Interviewer: The target is a type II toxin-antitoxin system HicB family antitoxin from Priestia, possibly a single domain of it.

Target sequence: MNYVAVFYYEENGRIHVRFPSLIKAGFPASTGGNNKREALAAAKDVLAIVRDISEQDKKPLPNELKLEEVNVNRGFEDLAELLRIEIEYVVL

Starting minibinder: MTLSEVLAEIRRIAEEHRSDHLFYLLDAAEKGINVERALRIMKQWLRRRGYPEMERAVQEVLSQ

Folding the sequences together gives this model.
Amino acid sequence: MNYVAVFYYEENGRIHVRFPSLIKAGFPASTGGNNKREALAAAKDVLAIVRDISEQDKKPLPNELKLEEVNVNRGFEDLAELLRIEIEYVVL
Amino acid sequence: MTLSEVLAEIRRIAEEHRSDHLFYLLDAAEKGINVERALRIMKQWLRRRGYPEMERAVQEVLSQ
């Protein structure tokens, strides 16, 4: 399984991660880390939890958004100053 | 355990792990936003990290 994640890089080096497809489907799917390795590991843990809950509920995994459907501006107004935003597929 | 006691203990665990995911979930639950979904996700997080007593405590709250 793989989903598009948005990585928001703050000036202080913190990285926030959001999965737009999962959030749209009603999963609280935000996480982060102090570097890319930690943020990616945390993102994969979110996907594992979503998979487990989908299996428990016997419901299909949420539909993936296409890159052109991703809105990177939504839901980050509270973040500190951002250096950059990256969009990346995260694979479990 | 009550809901309030469960959330307080999960916050201590989140602090030990520095878990941004748990902090986001705790904030949502404290505001009354999607509390049942947040508890279910926290329960699964606890299971994956080896907190079976807390996993059961969350399940007891969910069963009320």

All structures and binding effects here are computed, and would need experiments to confirm them.

In the first round, does changing the binder's Trp45 to Thr leave binding unchanged?

Designer: No, predicted binding falls sharply. Trp45, in the binder's third helix, rests against the target's Ile49, and with threonine the binder has no reliable placement on the target. A small polar side chain probably cannot replace the broad hydrophobic face of the indole. The starting design remains the baseline.

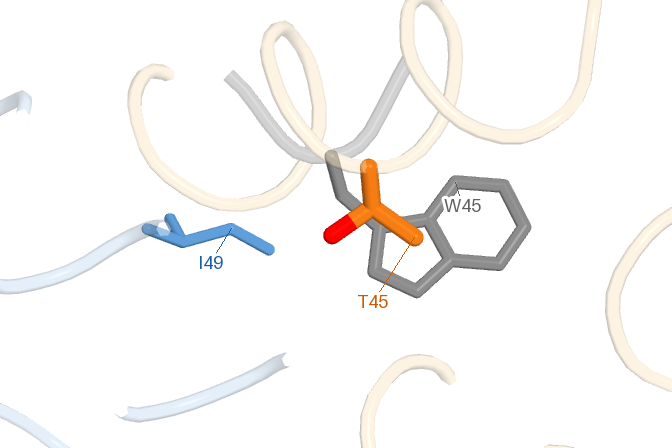
Binder Trp45 to Thr beside target Ile49, with the old side chain gray, the new one orange and target residues blue. Here and below, any dashes link polar atoms that lie close in one sampled model; a bond that most other predictions lack is treated as absent in the text.

Interviewer: If Ala28 to Met goes into the binder, is the complex more or less stable?

Designer: Much more stable, by prediction. Ala28, in the binder's second helix, makes no lasting contact with the target, whereas methionine reaches Pro28 in a target loop. The longer, flexible side chain likely helps by covering more of that nonpolar ring. This variant becomes the baseline.

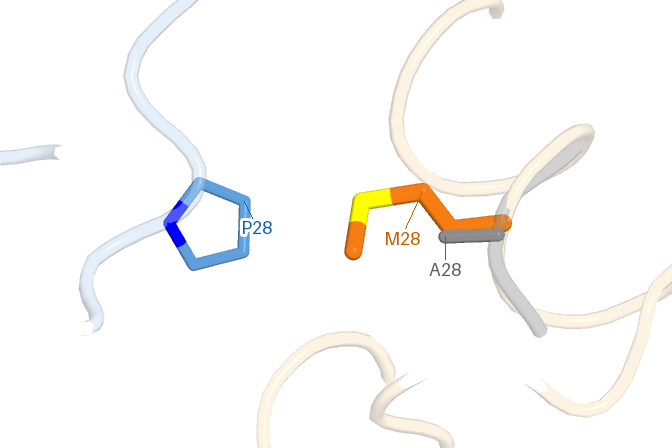
Binder Ala28 to Met, shown with target Pro28.

Interviewer: Does Arg47 to Gln, in the binder's third helix, favour binding or disfavour it?

Designer: Neither, the predictions suggest. The arginine only grazes the target's Gln56, and glutamine finds no regular partner, so there seems little to lose here. The binder's Tyr24 picks up a contact with target Ala29, without evident benefit. The baseline keeps Arg47.

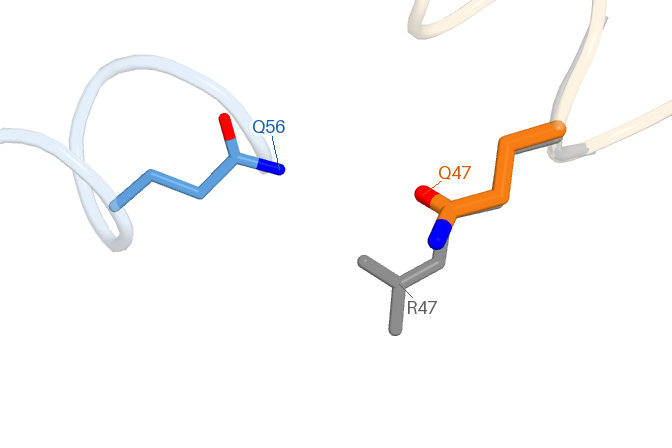
Binder Arg47 to Gln, shown with target Gln56.

Interviewer: Would changing the binder's Arg49 to His hurt its grip on the target?

Designer: No, it is predicted to improve it. From the third helix, the arginine forms a salt bridge with the target's Asp45. Histidine instead hydrogen bonds to that aspartate and lies against it, while the neighbouring binder Arg48 gains contact with target Ala48. A closer fit may outweigh the lost charge pair. His49 joins Met28 in the baseline.

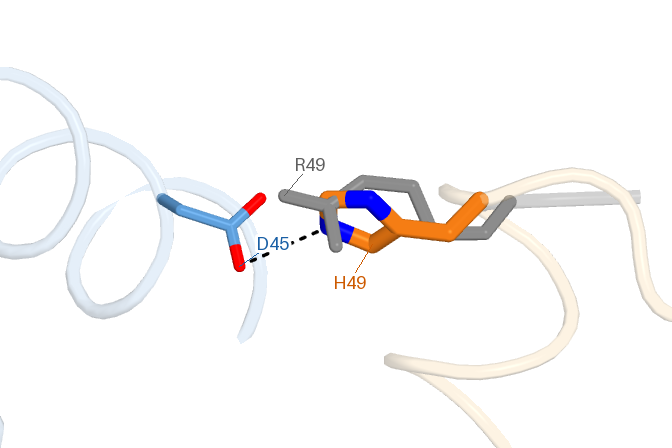
Binder Arg49 to His, shown with target Asp45.

Interviewer: Does Leu25 to Val, in the binder's second helix, improve binding?

Designer: No, the computed effect is roughly neutral. Both side chains sit against the target's Pro28, so the smaller hydrophobic residue apparently serves as well. Added contacts from binder Arg40 to target Ile53 and binder Ile41 to target Ile49 bring no clear advantage. Leu25 stays.

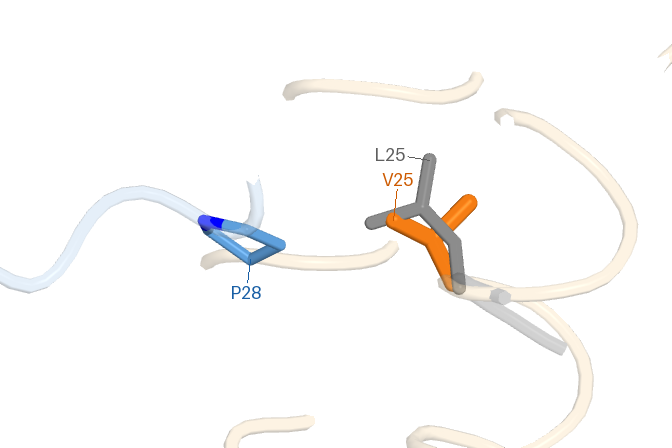
Binder Leu25 to Val, shown with target Pro28.

Interviewer: Does His21 to Phe, in the same binder helix, leave binding unchanged?

Designer: Yes, predicted binding is about the same. The histidine hydrogen bonds to the backbone of target Pro28 and touches target Val46. Phenylalanine gives up that bond but nestles among the target's Phe27, Val46 and Ile49, while binder Arg37 loses contact with target Pro28. The added hydrophobic packing plausibly offsets the losses. The baseline retains His21.

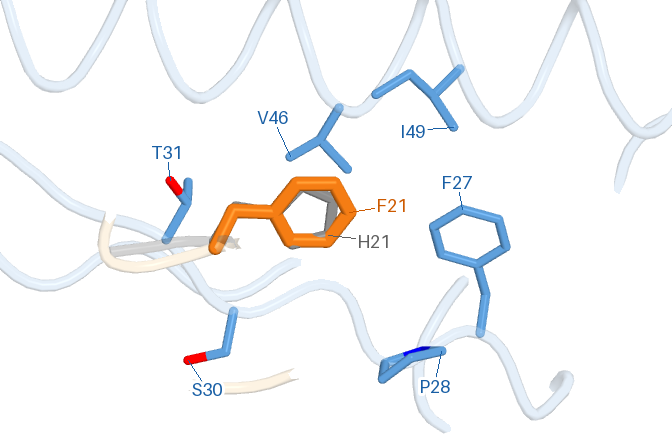
Binder His21 to Phe, shown with target Phe27, Pro28, Ser30, Thr31, Val46 and Ile49.

Interviewer: And with His21 to Gln in the binder, is the complex more or less stable?

Designer: Less stable, as modelled. Glutamine loses the backbone hydrogen bond and only brushes the target's Ser30, Thr31, Val46 and Ile49. Elsewhere, binder Ile41 gains contact with target Ile49, but binder Arg48 leaves target Ala48. Since histidine and phenylalanine both serve, I infer that a flat ring fills this spot better than a flexible amide. His21 stays.

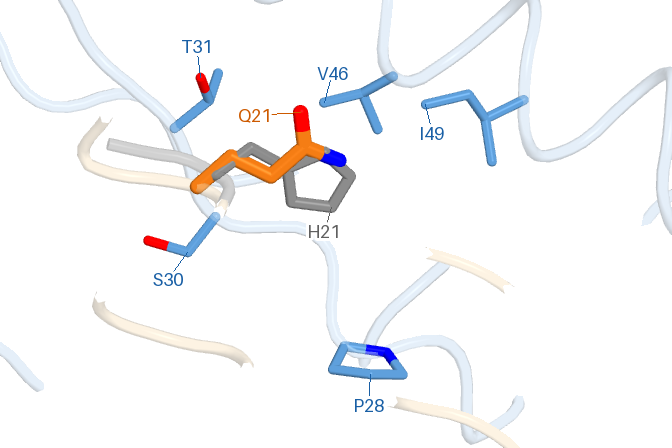
Binder His21 to Gln, shown with target Pro28, Ser30, Thr31, Val46 and Ile49.

Interviewer: Does Gln44 to Met, in the binder's third helix, favour binding or disfavour it?

Designer: Neither, it seems from the predictions. Glutamine lies against the target's Ile49 and Asp52 and hydrogen bonds to its Asp52 and Gln56. Methionine drops those bonds, keeps the packing and extends it to target Ile53, while binder Arg48 gains a salt bridge to target Asp52. It looks like an even trade, and Gln44 remains.

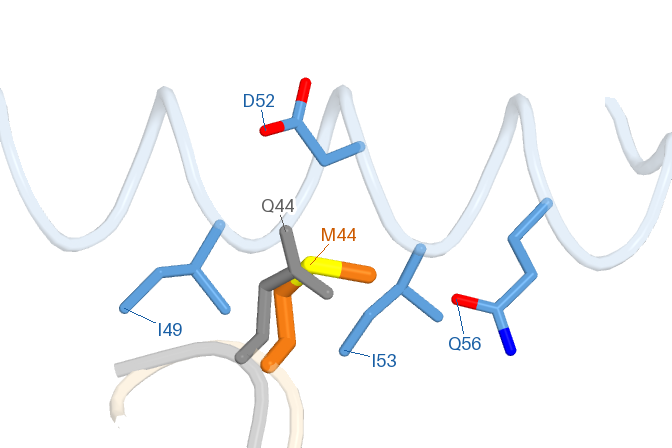
Binder Gln44 to Met, shown with target Ile49, Asp52, Ile53 and Gln56.

Interviewer: Would changing the binder's Arg48 to Leu, one turn further along, hurt its grip?

Designer: Yes, binding is expected to weaken greatly. The arginine forms a salt bridge with target Asp45 and lies across target Ala48 and Ile49. Leucine cannot pair with the charge and scarcely reaches the target's Ala48, Ile49 and Asp52. Arginine's length and charge appear to be worth far more than any repulsion from the nearby target Arg51. The baseline keeps Arg48.

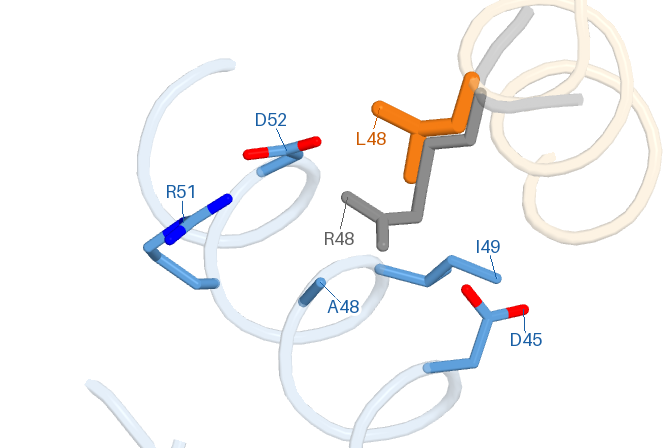
Binder Arg48 to Leu, shown with target Asp45, Ala48, Ile49, Arg51 and Asp52.

Interviewer: Does Gln44 to Leu in the binder improve binding?

Designer: No, it makes predicted binding much worse. Leucine touches the target's Ile49, Asp52 and Ile53, just as methionine does, so the missing hydrogen bonds alone cannot be the cause. Binder Arg48 loses contact with target Ala48, while binder Arg40 and Ile41 gain contacts with target Ile53 and Ile49, respectively. Leucine's branched shape may fit poorly, but the contacts do not explain so large a drop. Gln44 stays.

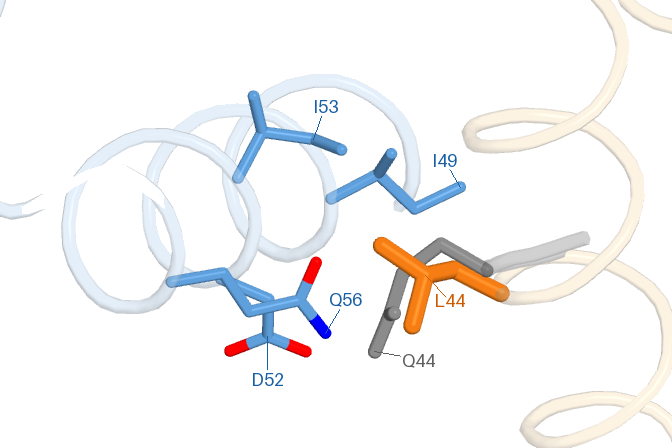
Binder Gln44 to Leu, shown with target Ile49, Asp52, Ile53 and Gln56.

Interviewer: Back in the binder's second helix, does Tyr24 to Ser leave binding unchanged?

Designer: Yes, essentially unchanged in the predictions. The tyrosine leans on the target's Pro28 and Ser30, whereas serine hardly reaches the latter. Binder His21 also loses its hydrogen bond to the backbone of target Pro28. Why these losses cost so little is unclear from the contacts. The baseline retains Tyr24.

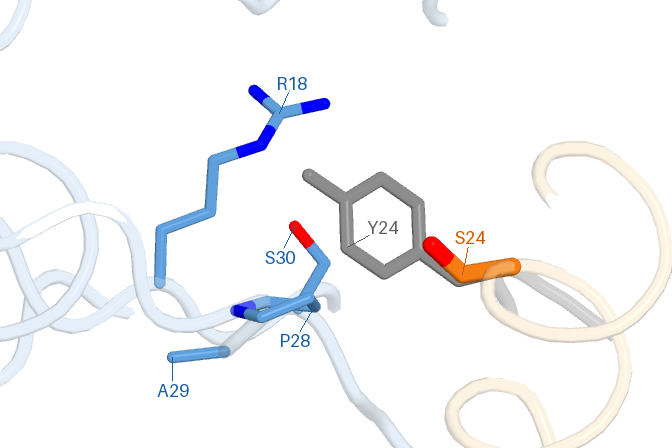
Binder Tyr24 to Ser, shown with target Arg18, Pro28, Ala29 and Ser30.

Interviewer: If the binder takes Arg18 to Lys, is the complex more or less stable?

Designer: About equally stable, by prediction. This binder loop residue only skims the target's Arg14 and Asn34, and lysine keeps just the faint contact with the former. A substitution that preserves charge at the edge of the interface presumably disturbs little. The baseline is unchanged.

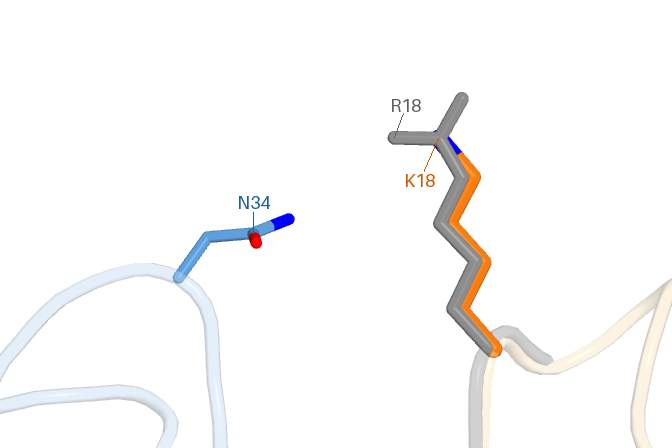
Binder Arg18 to Lys, shown with target Asn34.

Interviewer: Does Leu25 to Arg in the binder favour binding or disfavour it?

Designer: It strongly disfavours it in the predictions. Leucine covers the target's Pro28, but the arginine variant settles into no dependable bound arrangement, so its contacts are unknown. Given that valine is tolerated, the likely problem is a long, charged side chain in a space suited to a compact hydrophobic one. Leu25 stays.

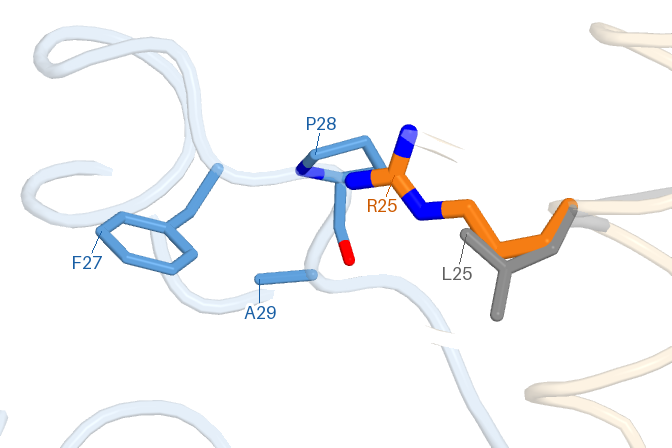
Binder Leu25 to Arg, overlaid on the baseline's pose, with target Phe27, Pro28 and Ala29.

Interviewer: Would Ile41 to Phe, in the binder's third helix, hurt its grip?

Designer: No, the modelled grip improves. Isoleucine touches the target's Phe27, Pro28 and Ile53, and phenylalanine keeps these while adding target Ile49 and Val50. The larger ring seems to fill the hydrophobic space between the target's loop and helix more completely.

Around it, binder His21 gains a backbone hydrogen bond to target Thr31, and binder Arg40 and Gln44 both meet target Ile53, although that glutamine no longer packs against target Asp52. Phe41 is carried into the baseline.

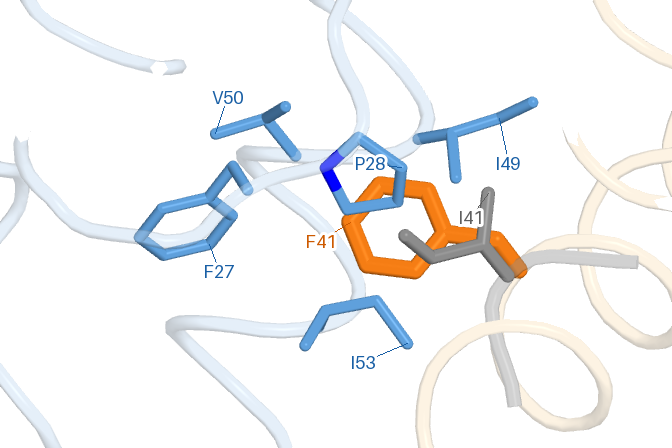
Binder Ile41 to Phe, shown with target Phe27, Pro28, Ile49, Val50 and Ile53.

Interviewer: Next door in the binder, does Arg40 to Lys improve binding?

Designer: No, it is predicted to be roughly neutral. Lysine keeps the salt bridge to target Asp57 but gives up arginine's contact with target Ile53 and hydrogen bond to target Gln56. Binder Gln44 regains its packing against target Asp52, and binder Arg37 comes near the like charge of target Lys59. The retained salt bridge may be enough here. Arg40 remains.

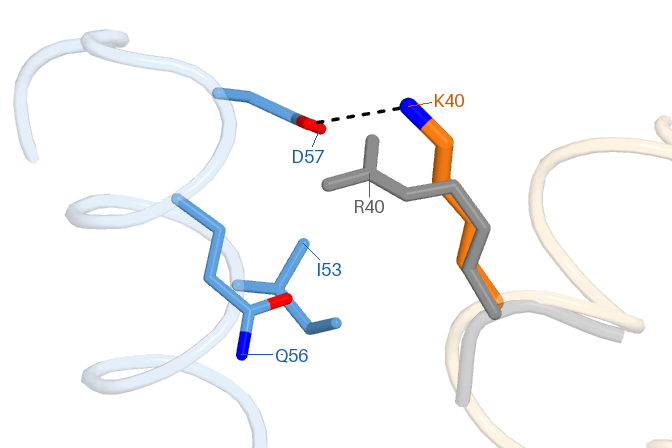
Binder Arg40 to Lys, shown with target Ile53, Gln56 and Asp57.

Interviewer: Does Leu25 to Ile in the binder leave binding unchanged?

Designer: Yes, computed binding holds steady. Isoleucine rests on the target's Pro28 as leucine and valine do, consistent with a need for modest hydrophobic bulk. Binder His21 swaps its backbone hydrogen bond to target Thr31 for a packing contact, and binder Arg37 gains contact with target Phe27 and a hydrogen bond to the backbone of target Ala25. The baseline keeps Leu25.

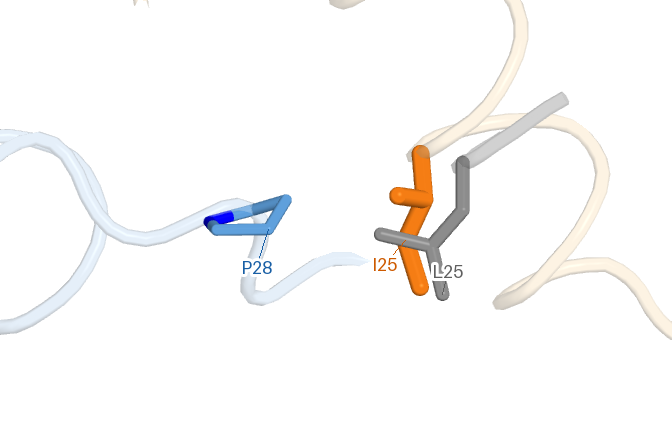
Binder Leu25 to Ile, shown with target Pro28.

Interviewer: With Gln44 to Ala in the binder, is the complex more or less stable?

Designer: About equally stable, as modelled. Alanine keeps the contact with target Ile49 but loses target Ile53 and the hydrogen bonds to target Asp52 and Gln56. Those bonds again look dispensable, which suggests that leucine's penalty, seen on an earlier baseline, comes from its shape. Gln44 stays.

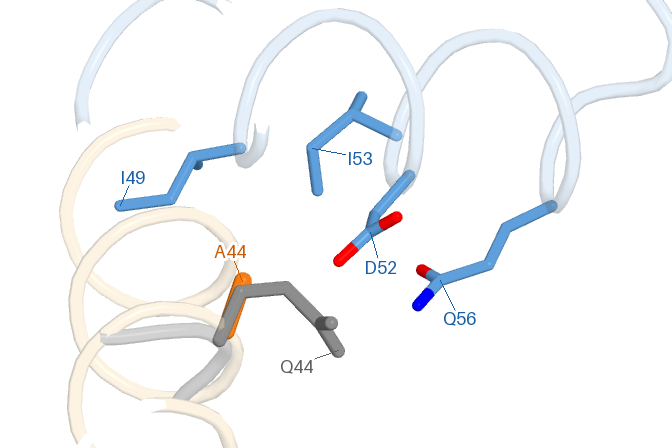
Binder Gln44 to Ala, shown with target Ile49, Asp52, Ile53 and Gln56.

Interviewer: Which design ranks best overall?

Designer: The one combining Ala28 to Met, Ile41 to Phe and Arg49 to His. It is predicted to bind far better than the start, and its interface is modelled with confidence.

Final sequence: MTLSEVLAEIRRIAEEHRSDHLFYLLDMAEKGINVERALRFMKQWLRRHGYPEMERAVQEVLSQ

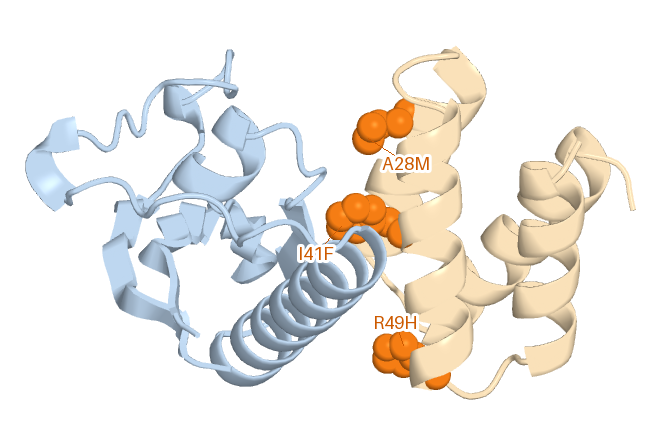
The whole final complex, with the target pale blue, the binder pale orange and the side chains that differ from the start as orange spheres.

Interviewer: What does this target want from a binder?

Designer: The predictions favour hydrophobic cover over the target's loop at Phe27 and Pro28 and its helix at Ile49, Val50 and Ile53. On the binder, that means large aromatics at 41 and 45, methionine at 28, a compact aliphatic residue at 25, and a ring such as histidine or phenylalanine at 21. Beside this patch, the target's Asp45 is best served by binder Arg48 and His49.

The binder's positions 18, 24 and 47 tolerate the substitutions tried, 40 takes arginine or lysine opposite target Asp57, and 44 accepts glutamine, methionine or alanine. The predictions argue against glutamine at binder position 21, and strongly against arginine at 25, leucine at 44 or 48, and threonine at 45.